The surface this nanobody covers on its target, an HPr domain-containing protein from Coriobacteriales, runs across several beta strands and onto the loops and helices beside them. All structures and outcomes here were computed, and none was checked by experiment. Residues are numbered sequentially along each chain, without an antibody numbering scheme.

Target sequence: MVELTHTIKDTLGFHARSVMLVSNECARWKSDMVVAHGSREASADDPIALMGLEAHKGDTISVKISGPDEQDAADFVAHLLRRL

Starting nanobody: EVQLVESGGGVVQPGGSLRLSCAASGFPLGGYRMYWYRQAAGIERELIASINSLGDTSYVDSVKGRFTISRDNSENTMYLQMNSLRAEDTGLYYCARAFRGVSEVGGPRGFKVGYWGQGTLVTVSS

The R33S+E104K variant was predicted to leave the binder less able to bind the target. R33 in CDR1 had only grazed the target, near D32 and D45, as had E104 in CDR3 near S39 and E41. The variant could not be placed reliably. Removing a positive charge near two aspartates may have hurt, but neither mutation was tested alone. The start remained the working design.

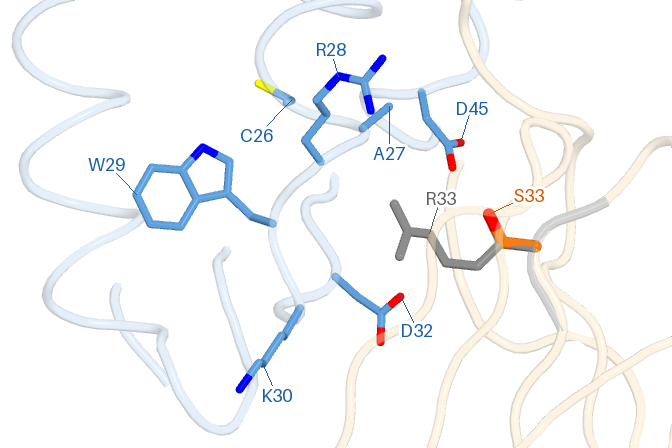
R33S laid onto the earlier pose, with the old side chain gray, the new one orange and target residues, including W29, K30, D32 and D45, blue. Only one of the repeated predictions is pictured each time, with dashes for its possible hydrogen bonds; the text follows the consensus of the predictions, so the two can differ.

In the S53K+S103V variant, predicted recognition of the target was better. In CDR2, S53 had made no steady contact, whereas lysine just reached target A27 and D45. In CDR3, valine kept the backbone hydrogen bond to target E41 and added packing against it, plausibly because valine suits strand-like pairing. Binder L54 also gained contact with target R28, while binder R100 lost its salt bridge to D46. Both mutations entered the working design.

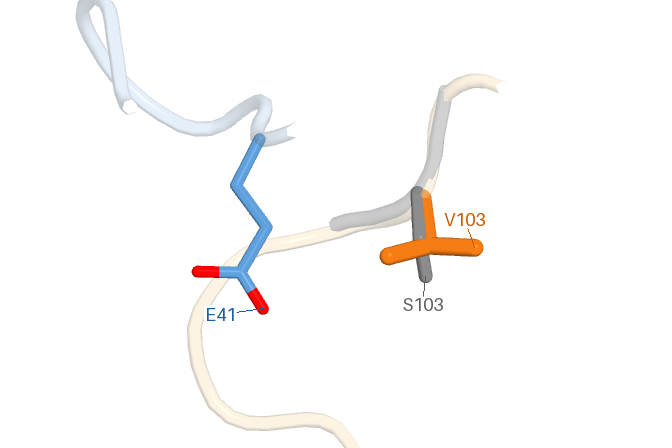
S103V beside target E41.

Under D56I+R100S, the modelled interaction was favored. D56 in CDR2 had only brushed target R28, but isoleucine rested against both R28 and K30, whose long side chains offer hydrocarbon surface as well as charge. In CDR3, serine gave up most of the arginine's contact with target D46. The pair was carried forward, although binder R33 lost a hydrogen bond to the target's W29 backbone and binder L54 lost its packing against R28.

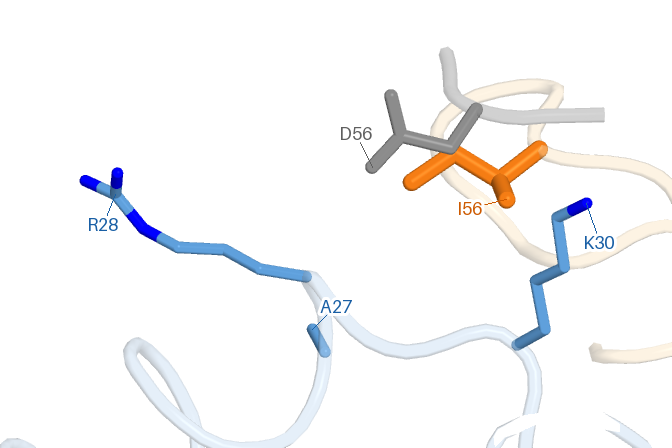
D56I with target A27, R28 and K30.

For the binder carrying V105P, predicted association was strongly disfavored relative to the working design. V105 in CDR3 had lain along target S39, R40 and E41, making a backbone hydrogen bond with S39. Proline has no amide hydrogen and restricts the backbone, which could explain why no dependable binding mode emerged.

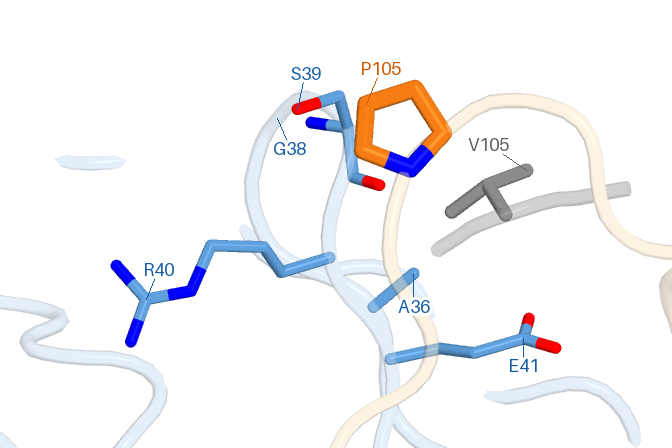
V105P overlaid on the earlier pose near target S39, R40 and E41.

Computationally, the binder carrying S58G+E104L bound far less favorably than the working design. S58 in CDR2 had sat against target K30 and P68, and glycine kept only a faint contact with K30. Binder position 104 skimmed target S39 and E41 both before and after. Lost packing or a more flexible CDR2 may be responsible, though the leucine cannot be ruled out.

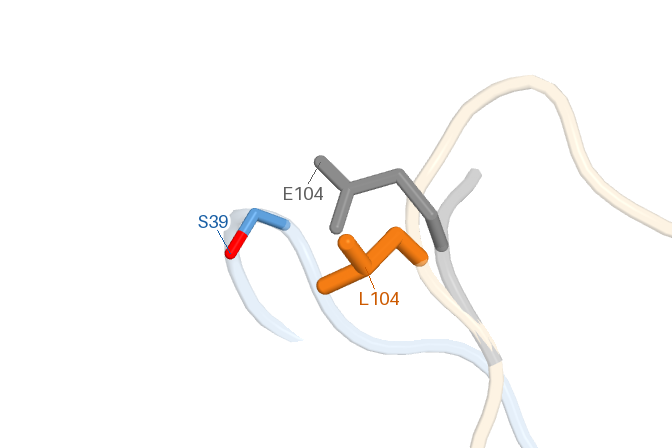
E104L next to target S39.

With S100M, the binder's predicted hold on the target loosened sharply. Methionine made fuller contact with target D46 than serine had, and binder L54 regained R28. However, binder Y35 lost its hydrogen bond and packing with target D32, and binder R33 lost its hydrogen bond to the K30 backbone. The added contact in CDR3 seems to have come at the expense of how CDR1 sat.

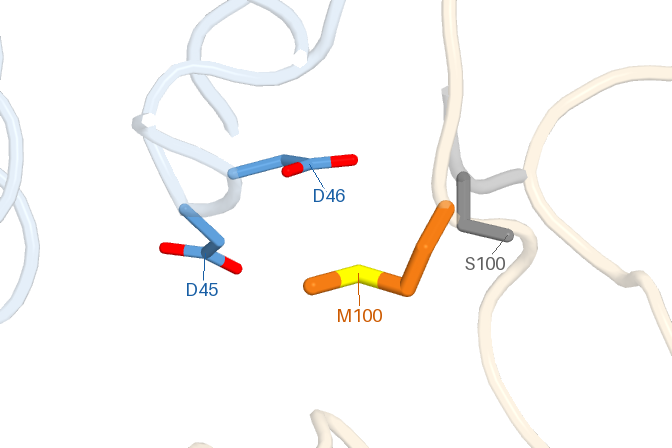
S100M beside target D45 and D46.

The R33H+Y35L variant was expected to leave the binder much less able to bind. In the working design, R33 formed salt bridges with target D32 and D45 and a hydrogen bond to the K30 backbone, while binder Y35 hydrogen bonded to D32. Histidine is shorter and mostly neutral, and leucine has no hydroxyl. The variant had no convincing placement, probably because this polar CDR1 network could not form.

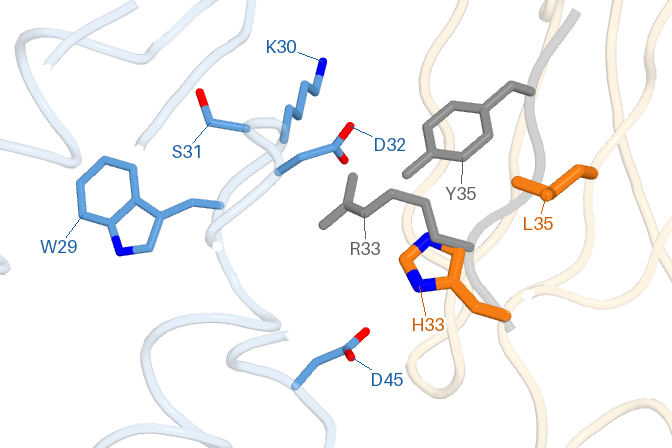
R33H+Y35L with target K30, D32 and D45.

In the R33S+E104D variant, computed recognition was far poorer, and the binding geometry was uncertain. Serine could hardly span the distance to the two target aspartates that R33 had engaged, whereas E104D kept the charge at a position with little contact. That makes the arginine the likelier cause, although this design did not isolate it.

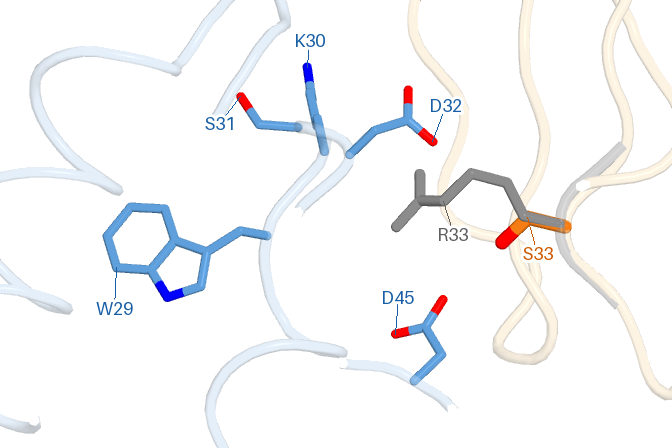
R33S superimposed on the earlier pose near target K30, D32 and D45.

Under L54V+S100F, interaction with the target was predicted to be heavily disfavored. L54 in CDR2 had leaned on target A27, and binder S100 had lightly touched D46. No trustworthy complex was obtained. Valine may have fallen short of A27, and a bulky hydrophobic residue at 100 may have caused the same trouble as methionine.

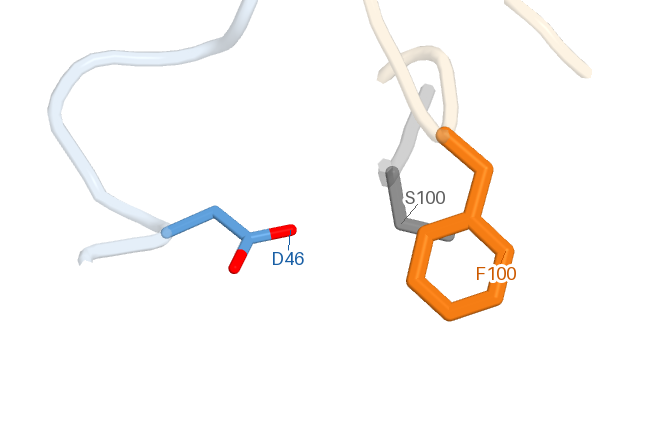
S100F laid onto the earlier pose beside target D46.

For the binder carrying N52Y+V102Y, modelled association fell far below that of the working design. N52 in CDR2 had hydrogen bonded to the backbone of target A27, and V102 in CDR3 had nestled among target R40, A49 and G52. The variant found no well-defined orientation, and tyrosine may simply be too large for either place.

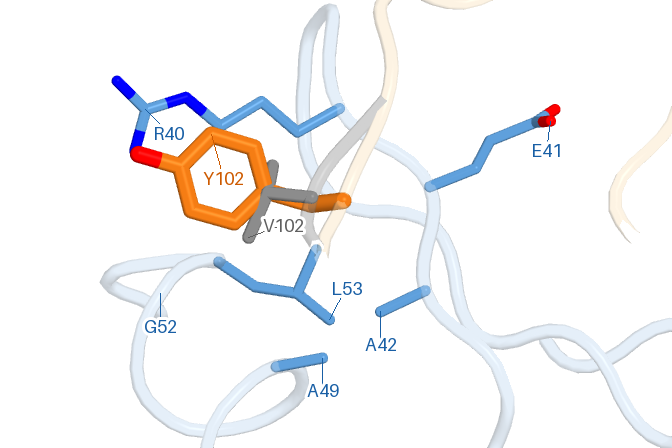
V102Y among target R40, A49, G52 and L53.

Computationally, the F99R+K112D binder compared very unfavorably with the working design. In CDR3, F99 had covered target V34, A42 and S43, and K112 had formed a salt bridge with target D32. The new contacts could not be established, but burying an arginine against small uncharged residues would probably be costly, as would facing one aspartate with another.

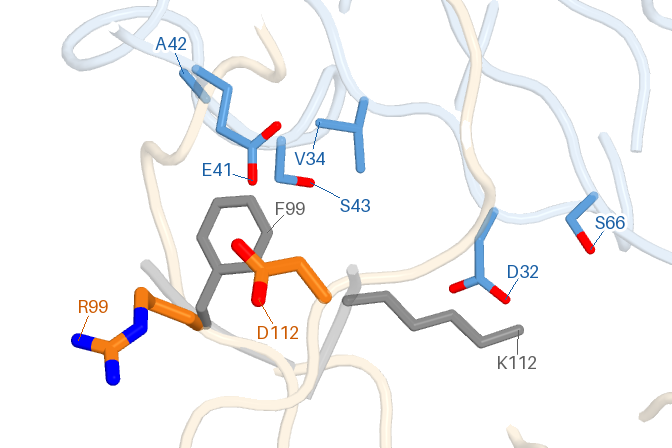
F99R+K112D overlaid on the earlier pose with target D32, V34, A42 and S43.

With S100H+V105Y, the predicted hold became much looser, and the binder had no reliable position. Histidine added a ring where serine had scarcely met target D46, and tyrosine replaced the compact valine lying along target S39 to E41. Either could have disturbed the fit of CDR3.

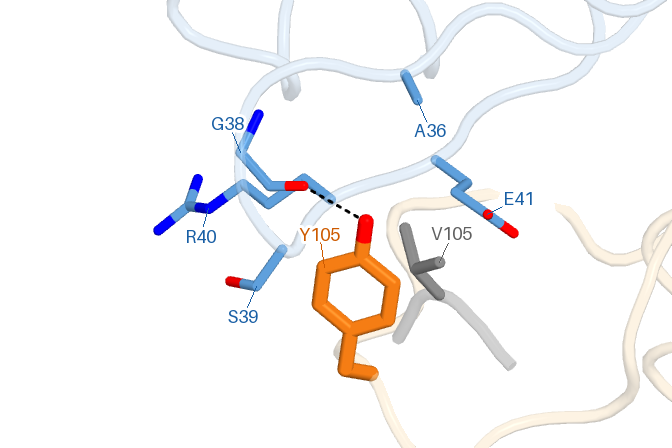
V105Y near target S39, R40 and E41.

The G101Y+V102L variant was predicted to be far less able to bind. G101 in CDR3 had hydrogen bonded through its backbone to target D46, next to where binder V102 met R40, A49 and G52. No credible arrangement was found for the larger pair. Glycine permits backbone angles that other residues resist, and leucine needs more room than valine, so shape is a reasonable suspect.

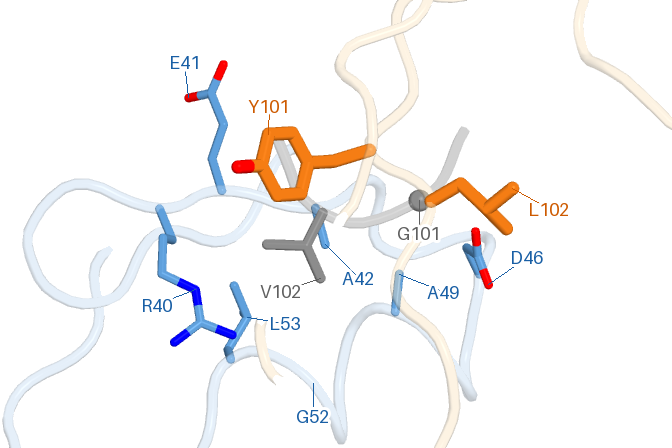
G101Y+V102L placed on the earlier pose with target R40, D46, A49 and G52.

In the K112G variant, predicted recognition was better. Glycine gave up the lysine's salt bridge and packing with target D32, only brushing D32 and V34, and binder R33 lost its salt bridge to D45. In exchange, binder F111 gained contact with target M1 and D32, and binder F99 with E41. Glycine may have let CDR3 settle its aromatic rings more closely, without the negative charge that aspartate had brought here. K112G joined the working design.

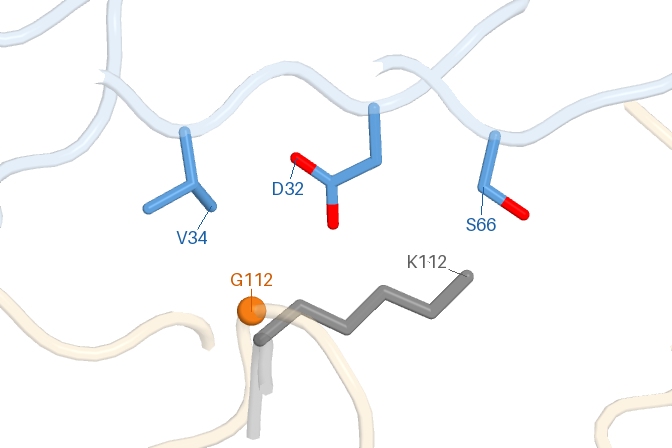
K112G with target D32, V34 and S66.

Under T57P+F111I, the computed interaction was strongly disfavored. F111 in CDR3 had spread over target M1, D32, V34, K64 and S66, and isoleucine no longer reached M1 or D32. In CDR2, position 57 stayed in marginal contact with target K30, while binder S58 gained packing against K30 and binder I56 lost it against R28. Both the missing ring and the stiffer CDR2 may have contributed.

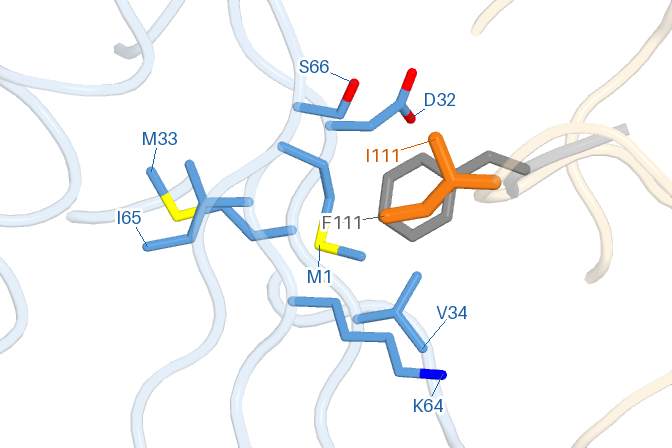
F111I with target M1, D32, V34, K64 and S66.

For the binder carrying F111N, predicted association was greatly disfavored relative to the working design, and no clear docking position remained. A small polar amide presumably could not replace the ring across target V34 and its neighbors. As a single mutation, this pointed directly to the importance of F111.

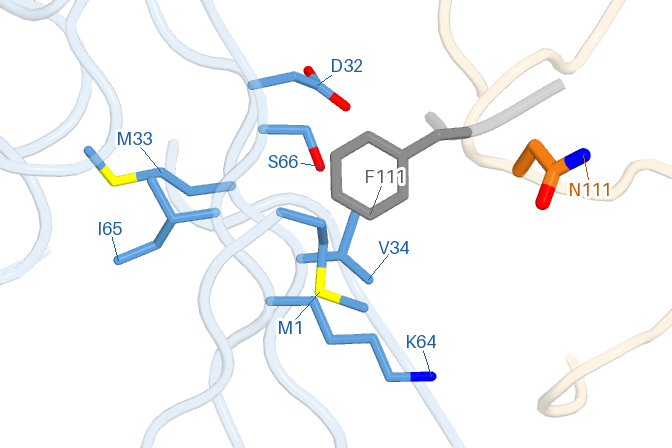
F111N with target M1, D32, V34, K64 and S66.

The best design overall carried S53K+D56I+R100S+S103V+K112G. It had a confidently modelled interface and was predicted to bind far better than the start.

Its sequence: EVQLVESGGGVVQPGGSLRLSCAASGFPLGGYRMYWYRQAAGIERELIASINKLGITSYVDSVKGRFTISRDNSENTMYLQMNSLRAEDTGLYYCARAFSGVVEVGGPRGFGVGYWGQGTLVTVSS

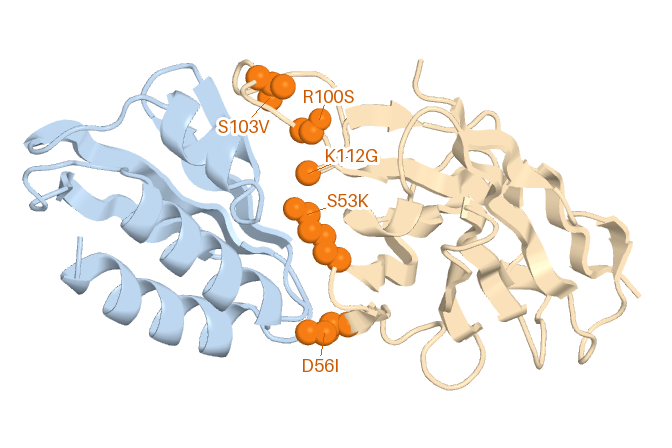
The whole final complex, with the target pale blue, the binder pale orange and the side chains that differ from the start as orange spheres.

Taken together, the predictions favored a binder that meets the target's acidic residues with well-placed polar groups: R33 and Y35 at target D32, K53 at D45, and R109 at E41. In CDR2, they favored N52 bonding to the target backbone, hydrophobic L54 and I56 against target A27, R28 and K30, and S58 beside P68. In CDR3, they favored aromatic F99 and F111 around target V34, compact G101 and V102, and valines at 103 and 105 pairing their backbones with target E41 and S39. Small residues suited binder positions 100 and 112, even at the price of direct contacts.

The changes to avoid were clearest where they were made alone: proline at 105, methionine at 100 and asparagine at 111. Paired mutations also argued, less specifically, against removing the CDR1 hydrogen bond donors, enlarging positions 101 and 102, or putting a charge at 99 and an acid at 112.